Mutations in a minibinder against a Nocardia DUF4232 protein

The surface this binder covers is mostly loop: a stretch rich in proline, glycine and methionine, the edge of a strand, and a second loop ending in acidic residues, with an N-terminal helix alongside. It belongs to a DUF4232 domain-containing protein from Nocardia, and the sequence used may be one domain of that protein. All structures and binding effects described here are computed, and none is measured.

Target sequence: MRFGRYGYRTAAVVLLGASAATTLAGCAQRDSGTAPSARPATETPAAQSPSPQHTPTPGPTTAAPAVVACRPRQLDITAHTLSPGMMHRGVELSFALAPDTPPCTIGGYPGVDTGEGGPVLHARRTPRGYMGGLPRDDDTPPVVTVLPGRPARAVVEGSAMGPAGEDCPLYTSLDVTAPDSTDTRTVHTTIDTCALEVHPVTG

Starting binder, 81 residues in three helices: DKNDDFKKKLDKLFYKQAKKIIKYLKKRGDLNEDLVKLIFKAFDILYDFFVNKYNEDDFEKIEEIIKEFVIFFIIFIRRRR

Modelled complex:
């Protein structure tokens, strides 16, 4: 079977390229241009548009009713595996308010270690990655108020193939510690990865 | 949902094909980490293209195209020396 006039050499060079993905970026640029991720609607303005001072924010959000940091037993921690995206792997953690407990705040990075399946990996703290994290222009972890039915969330991510092309272990649990806590919980979820990152909690 | 199954199938396909290329280049002594990064970047672009333009009904055609492309690339490398 033959592919057009260019033959194997041209097609193979384009795919794995002598050049930095620029040739493939040409095709991706057209797709990016059509649906530019530079649609700034989500990444940029959400955090900065409203000046909180001009809304009812000062009255209700000035924490007059003693909303304090979450104690370990106020939170139920669960996890679910995210859909893969090319060798990217992700788990979303949920920090939900336990029943019949008052609202509380949580902020910063969870502690995450891998459990069963291979060598222990300790998640590096990164503000964002392929599958989640903070908006591109703001590395400051937010403080999130956990309410009934309104959990805080954090994304844990990794890569299913190592930097030398090696296979990665399949882990079947994670050990999760909420930000600023010493109470570590085991959550059962799956992630195949050689390295681990965690992003800050968000609402 | 439906797109989730398509994404999983594509992920497995691209994993397998990247593995083939990388293993072959490693056997020839031609692999380095920059080349691995380039392969991943190229496959990221292709993956995003297929996920955004197609669906699970198209998977067999996509699989054929990607497998043939990788085979032709490996043959090209073999003849390069």
């Amino acid at each position: 079977m033959r592919f057009g006039r260019y033959g194997y050499r041209t097609a193979a060079v384009v795919l794995l390229g002598a050049s930095a993905a620029t040739t493939l970026a040409g095709c991706a640029q057209r797709d990016s241009g059509t649906a530019p991720s530079a649609r700034p609607a989500t990444e940029t303005p959400a955090a900065q548009s409203p000046s909180p001072q001009h809304t009812p924010t000062p009255g209700p959000t000035t924490a007059a009713p003693a909303v304090v940091a979450c104690r370990p037993r106020q939170l139920d921690i669960t996890a679910h595996t995210l859909s893969p995206g090319m060798m990217h792997r992700g788990v979303e953690l949920s920090f939900a308010l336990a029943p019949d407990t008052p609202p509380c705040t949580i902020g910063g990075y969870p502690g995450v270690d891998t459990g069963e399946g291979g060598p222990v990996l300790h998640a590096r703290r990164t503000p964002r990655g392929y599958m989640g994290g903070l908006p591109r222009d703001d590395d400051t972890p937010p403080v999130v108020t956990v309410l009934p039915g309104r959990p805080a969330r954090a994304v844990v991510e990794g890569s299913a193939m190592g930097p030398a092309g090696e296979d990665c272990p399949l882990y079947t649990s994670l050990d999760v510690t909420a930000p600023d806590s010493t109470d570590t919980r085991t959550v059962h979820t799956t992630i195949d990865t050689c390295a681990l990152e965690v992003h800050p909690v968000t609402g | 949902d439906k797109n989730d199954d398509f994404k999983k199938k594509l992920d497995k396909l691209f994993y397998k094909q990247a593995k083939k290329i990388i293993k072959y280049l490693k056997k020839r002594g031609d692999l380095n980490e920059d080349l691995v990064k380039l392969i991943f970047k190229a496959f990221d672009i292709l993956y995003d293209f297929f996920v955004n333009k197609y669906n699970e009904d198209d998977f067999e055609k996509i699989e054929e195209i990607i497998k043939e492309f990788v085979i032709f690339f490996i043959i090209f490398i073999r003849r390069r020396r």

At the start, the binder's first two helices meet the target loops around Met86 and Met161, while its third helix reaches the target's Tyr8 and Leu15. Each mutant is made from the best design so far, called the parent, and compared with it.

Mutant K8R/K19L/L38W has sharply diminished predicted binding, and no reliable bound arrangement emerges. In the parent, binder Lys8 rests on target Pro84, and binder Leu38 has no stable contact. Binder Lys19 lies against target Met161, hydrogen-bonds to the Gly165 backbone and forms a salt bridge with Asp167. Leucine can make neither polar interaction, a plausible cause, though the three mutations cannot be separated.

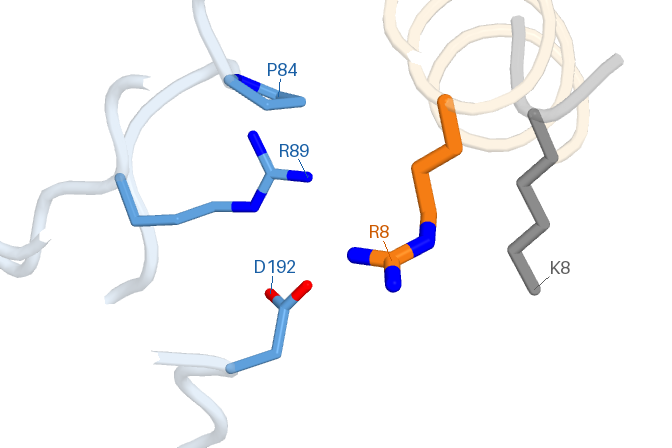
K8R near target Pro84, Arg89 and Asp192, with the old side chain gray, the new one orange and target residues blue. In every panel, a dashed line is a polar contact in that particular model; the text counts only contacts that most of the models share.

Modeled next is L31F/K41S/Y54G, which appears to enhance binding. In a binder loop, Leu31 only grazes target Ala164, whereas the larger phenylalanine packs against it. Binder position 41 stays off the target, and Gly54 comes just within reach of target Tyr8. The pose shifts: binder Ala18 gains target Met87 and Met161, and binder Ile45 gains target Leu15, while contacts with target Pro163 and Met86 loosen. Added nonpolar packing may explain the gain. This mutant becomes the parent.

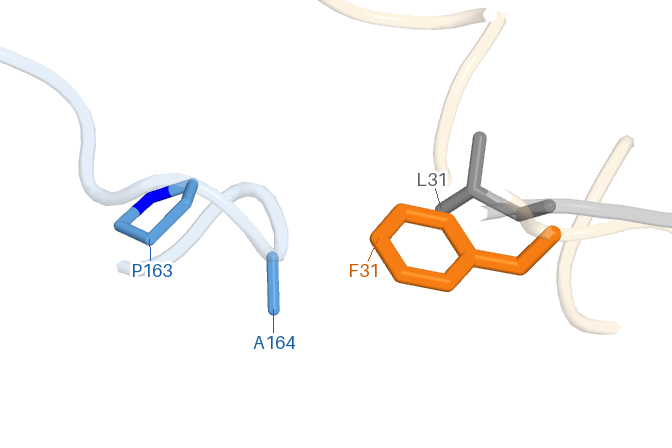
L31F beside target Pro163 and Ala164, with the old binder overlaid on the new pose.

K7L is predicted to weaken binding. Lysine and leucine at this first-helix position both merely brush target Ser83 and Pro84, so the extra hydrophobicity finds little to cover. A backbone hydrogen bond between binder Asn55 and target Tyr8 disappears elsewhere, but the local contacts do not explain the result.

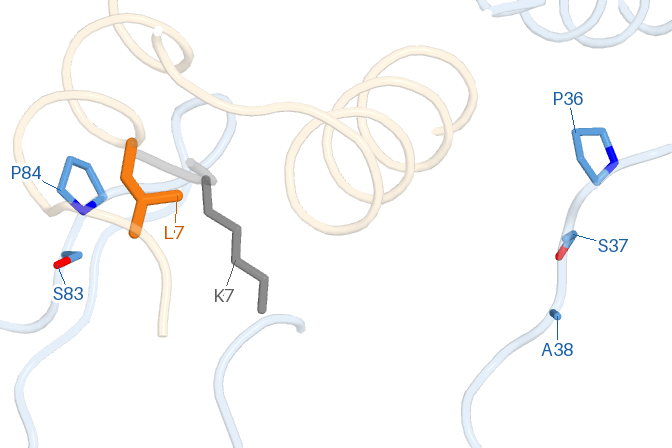
K7L near target Ser83 and Pro84.

K26R renders the binder less potent in the prediction. Binder Lys26, in the first helix, both packs on target Ala164 and hydrogen-bonds to its backbone. Arginine keeps the charge and the packing but loses that bond, suggesting that its broad guanidinium group fits less well than a compact amine. Hydrogen bonds from binder Asp11 to the target's Met87 backbone and from binder Asn55 to target Tyr8 also go.

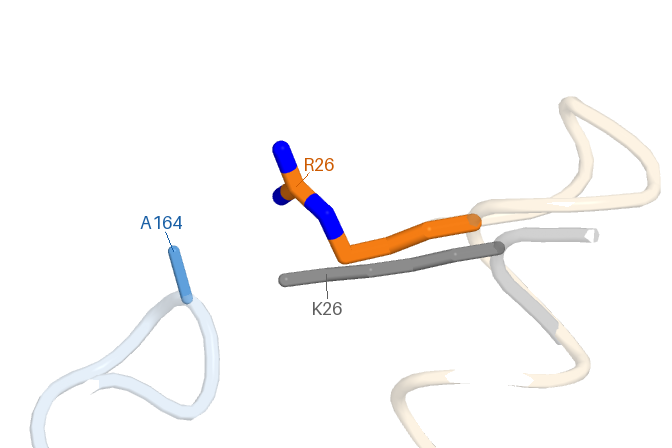
K26R beside target Ala164.

If we introduce K2D/V36P/I65M, we see looser predicted binding. Binder position 2 stays clear of the target, and binder Pro36 settles on target Pro163, which valine only skims. In the third helix, Ile65 packs on target Tyr8 and Arg9, but methionine holds neither. The pose shifts, and despite new contacts elsewhere, binder Ile45, Leu46 and Phe49 lose packing on the target helix. That loosening may outweigh the gains.

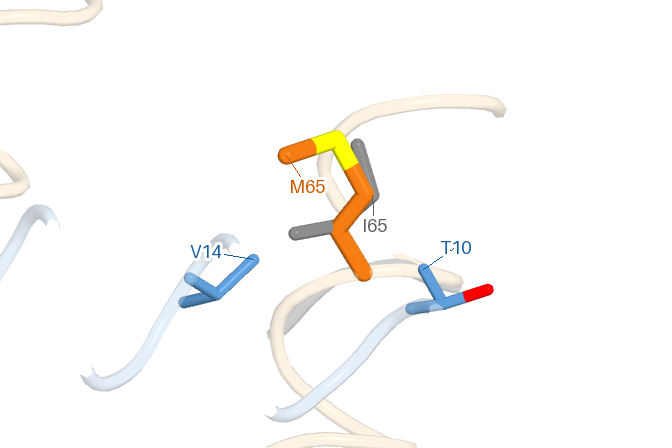
I65M near target Thr10 and Val14, with the old binder overlaid on the new pose.

D44W/Y47L/N52Q yields a far looser binder by prediction, with no dependable pose. In the parent's second helix, Asp44 hydrogen-bonds to target His88, while Tyr47 covers target Gly85 and Met86 and hydrogen-bonds to the Pro84 backbone. Binder Asn52 has no lasting contact. Adding a bulky ring at 44 while removing one at 47 probably spoils the fit to this loop, though neither is tested alone.

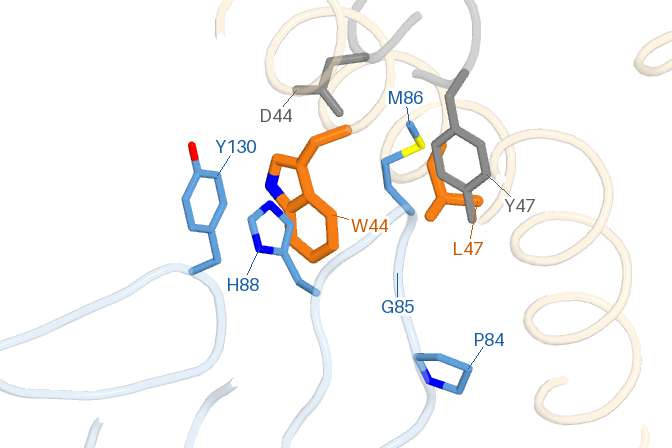
D44W and Y47L with target Pro84, Gly85, Met86, His88 and Tyr130.

For mutant K7M/Y47E/N52A, computed binding is diminished. Binder Met7 only skirts the target loop, and position 52 remains free. Binder Glu47 keeps target Met86 and gains packing and a hydrogen bond with Tyr130, but gives up Pro84 and Gly85. As the pose moves, binder Phe49 and Phe50 lose contacts with the target helix. A flexible acid may be a poor substitute for a ring lying on the loop.

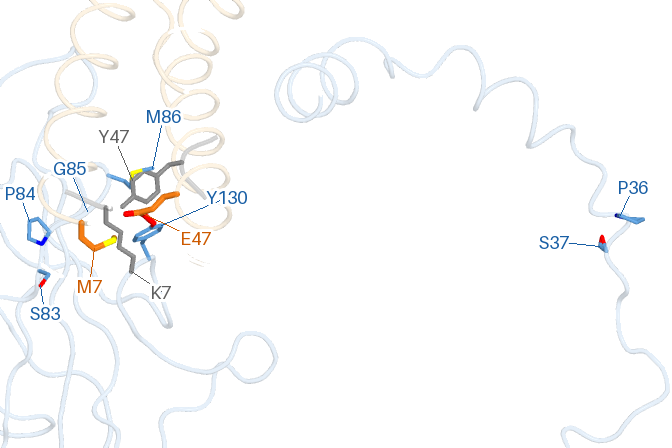
Y47E and K7M with target Ser83, Pro84, Gly85, Met86 and Tyr130.

The model of D4F/F50R/E68A points to impaired binding. Binder Phe4 trades the aspartate's hydrogen bond to target Ser83 for packing on Ser83 and Pro84. Binder Arg50 abandons the contact that phenylalanine makes with target Tyr8, and binder Ala68 cannot keep the glutamate's salt bridge to target Arg9. The pose shifts, costing hydrogen bonds to target Pro84 and Tyr130 as well. Any of these losses could contribute.

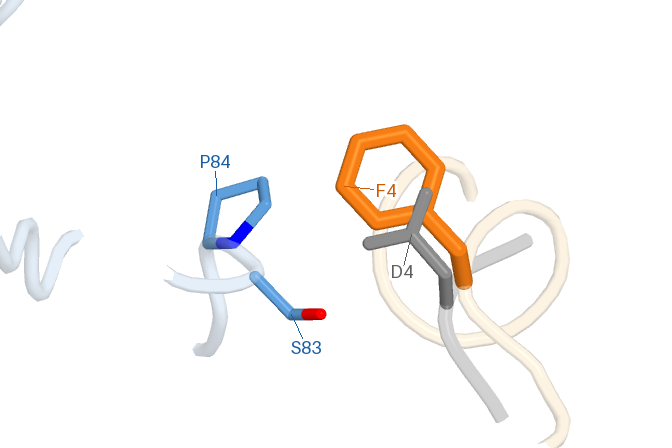
D4F beside target Ser83 and Pro84, with the old binder overlaid on the new pose.

K8Y/Y15F/G54V is expected to weaken binding. The binder's new Tyr8 rests on target Pro84 as lysine does. Binder Phe15 preserves the packing on target Met87, Ala160 and Met161 but lacks the hydroxyl that bonds to Asp167. Binder Val54 loses glycine's faint touch on target Tyr8, and in the shifted pose binder Ile45 and Phe49 lose packing on the target helix. The hydroxyl may matter, but so may the other changes.

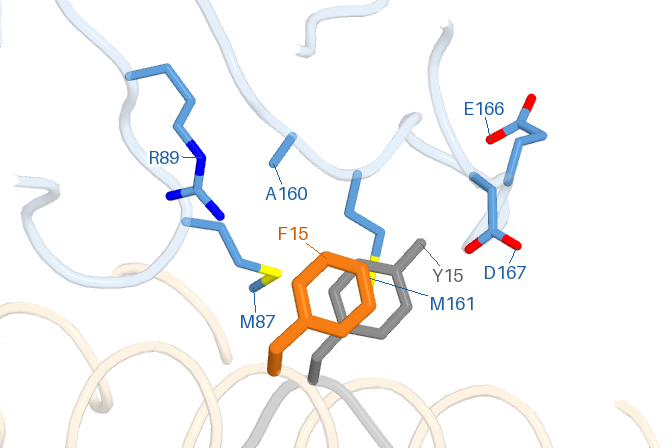
Y15F among target Met87, Ala160, Met161 and Asp167.

Y47W makes the binder more potent, according to the model. Tryptophan gives up the tyrosine's hydrogen bond to the target's Pro84 backbone and instead packs across Pro84, Gly85 and Met86. Glycine leaves the loop backbone exposed, which plausibly suits a broad, flat ring. The gain comes even though hydrogen bonds to target His88, Tyr130 and Tyr8 are lost elsewhere, so these seem dispensable here. Trp47 is carried into the new parent.

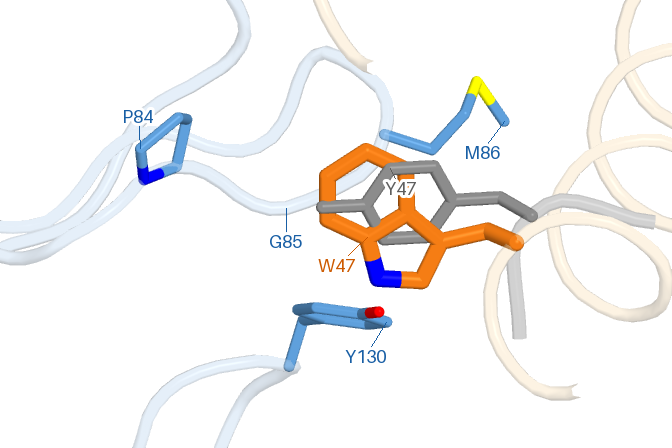
Y47W with target Pro84, Gly85, Met86 and Tyr130.

With K19E/F31M/D44S, we see looser modeled binding and a shifted pose. Binder Glu19 loses the lysine's contacts with target Met161 and Gly165, and puts a negative charge beside Asp167 where there was a salt bridge. Binder Met31 lets go of target Ala164, while binder Ser44, like the aspartate in this parent, makes only marginal contact. Charge repulsion is a likely contributor.

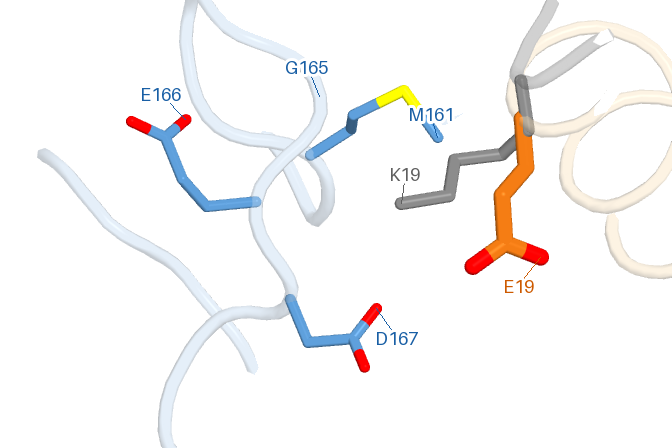
K19E near target Met161, Gly165, Glu166 and Asp167.

D44P/L46Y/F69M gives a looser predicted binder. Binder Pro44 packs on target Met86, and binder Met69 just reaches target Leu16. Binder Tyr46, replacing a leucine with no firm contact in this parent, packs on target Leu15 and Ser19 and hydrogen-bonds to Ser19 and the backbone of Leu15 and Leu16. These added contacts do not explain the decline. One possibility is that proline, lacking a backbone NH, strains the binder's second helix.

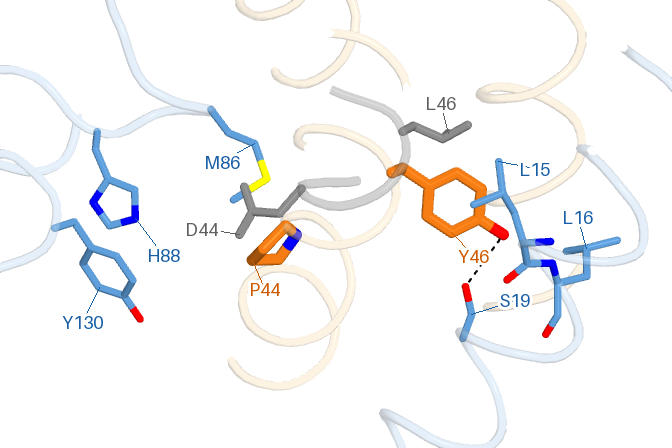
L46Y and D44P with target Leu15, Leu16, Ser19, Met86 and His88.

Mutant K8M/Y15K/I22T shows greatly diminished binding in the calculation. Binder Met8 and Thr22 retain the packing on target Pro84 and Gly165, respectively. Binder Lys15 still touches target Met87 and Ala160 but loses Met161 and the hydrogen bond to Asp167. It finds a salt bridge with target Asp192, yet sits close to the positive Arg89. Binder Lys19 also loses its bond to target Gly165. The largely nonpolar patch around position 15 seems poorly suited to a charge.

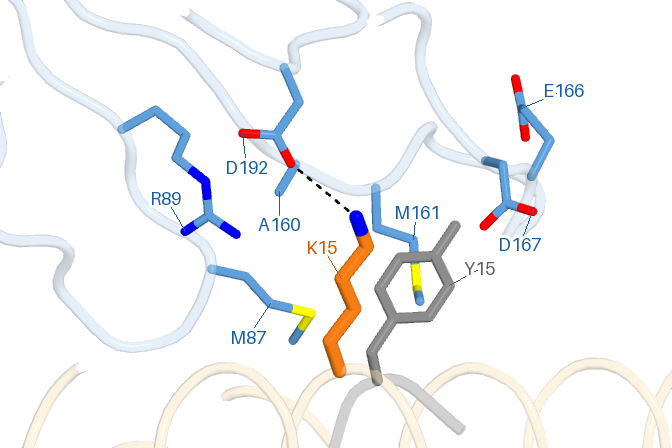
Y15K among target Met87, Arg89, Ala160, Met161, Asp167 and Asp192.

When N55S is modeled, binding appears essentially unaffected. Neither residue at this binder loop position keeps a stable target contact in this comparison, so a neutral result is reasonable even though the pose shifts. The parent is retained.

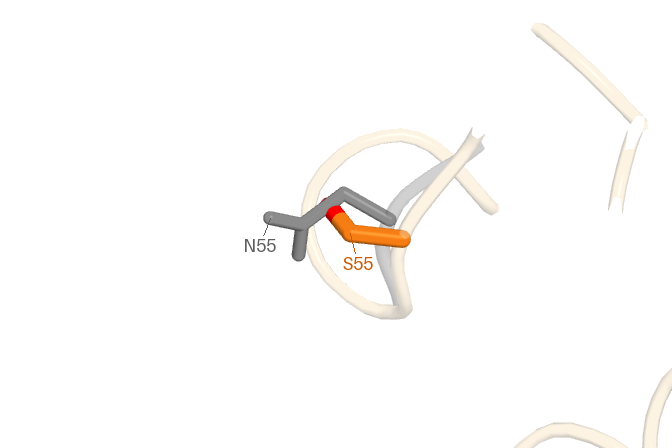
N55S, with the old binder overlaid on the new pose and no target residue close enough to draw.

E33L/D44E/K61E is predicted to strengthen binding. Binder position 33 still only brushes target Pro163, and position 61 packs on target Tyr8 with either charge. The clearest change is at binder position 44, where glutamate, one methylene longer than aspartate, packs on target Met86 and restores a hydrogen bond to His88. Binder Ile45, Leu46 and Phe49 also gain packing on target Leu16, Ala12 and Phe3, respectively. The longer reach may help, but no mutation is isolated. All three pass into the parent.

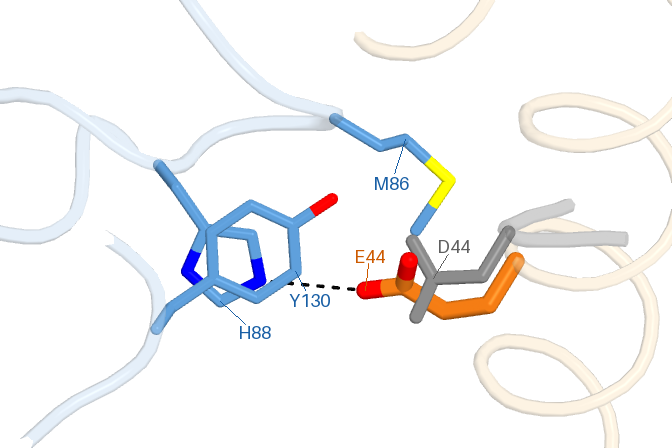
D44E with target Met86, His88 and Tyr130.

Y24F/W47Y/N55S leaves the binder neither more nor less potent in the model. Binder position 24 stays off the target, and binder Ser55 only grazes target Tyr8, without the backbone hydrogen bond Asn55 makes in this parent. Binder Tyr47 recovers its bond to target Pro84, and contacts with target Tyr130 return, while some packing on Pro84, Met86 and Leu16 is lost. These exchanges may cancel, suggesting that tryptophan's advantage depends on context. The parent stays.

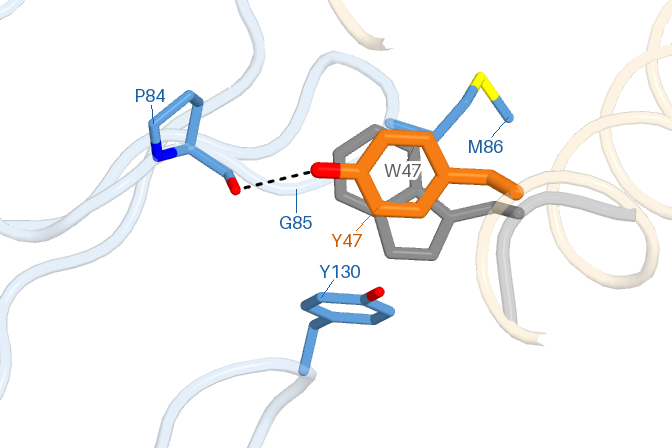
W47Y with target Pro84, Gly85, Met86 and Tyr130.

The best design overall carries L31F/E33L/K41S/D44E/Y47W/Y54G/K61E. It is predicted to bind far better than the starting design, with a confidently modeled interface.

Final binder: DKNDDFKKKLDKLFYKQAKKIIKYLKKRGDFNLDLVKLIFSAFEILWDFFVNKGNEDDFEEIEEIIKEFVIFFIIFIRRRR

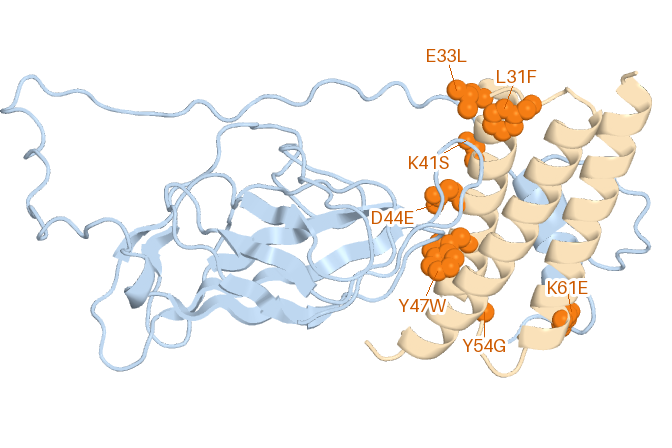
The final complex, with the target pale blue, the binder pale orange and side chains that differ from the start shown as orange spheres.

The predictions favor a binder that covers both target loops and the N-terminal helix together. On the target's Pro84 to Met86 stretch, they favor an aromatic ring at binder position 47, with tryptophan better in the single-mutation comparison, and glutamate at 44 reaching target His88. Binder Asp4 and Asp11 supply polar partners for target Ser83 and Arg89. At the target's Ala160 to Asp167 loop, the preferred binder residues are Tyr15 and Lys19, each combining packing with a polar link to Asp167, plus Lys26 and Phe31 on target Ala164. Against the target helix, they favor nonpolar binder side chains at 45, 46, 49, 50 and 65, with binder Glu68 paired to target Arg9.

The predictions argue against leucine at binder position 7 and arginine at 26, each tested alone. On the weaker evidence of combined mutations, they also disfavor an acid facing target Asp167, lysine at binder position 15, a nonaromatic residue at 47, and proline or tryptophan at 44.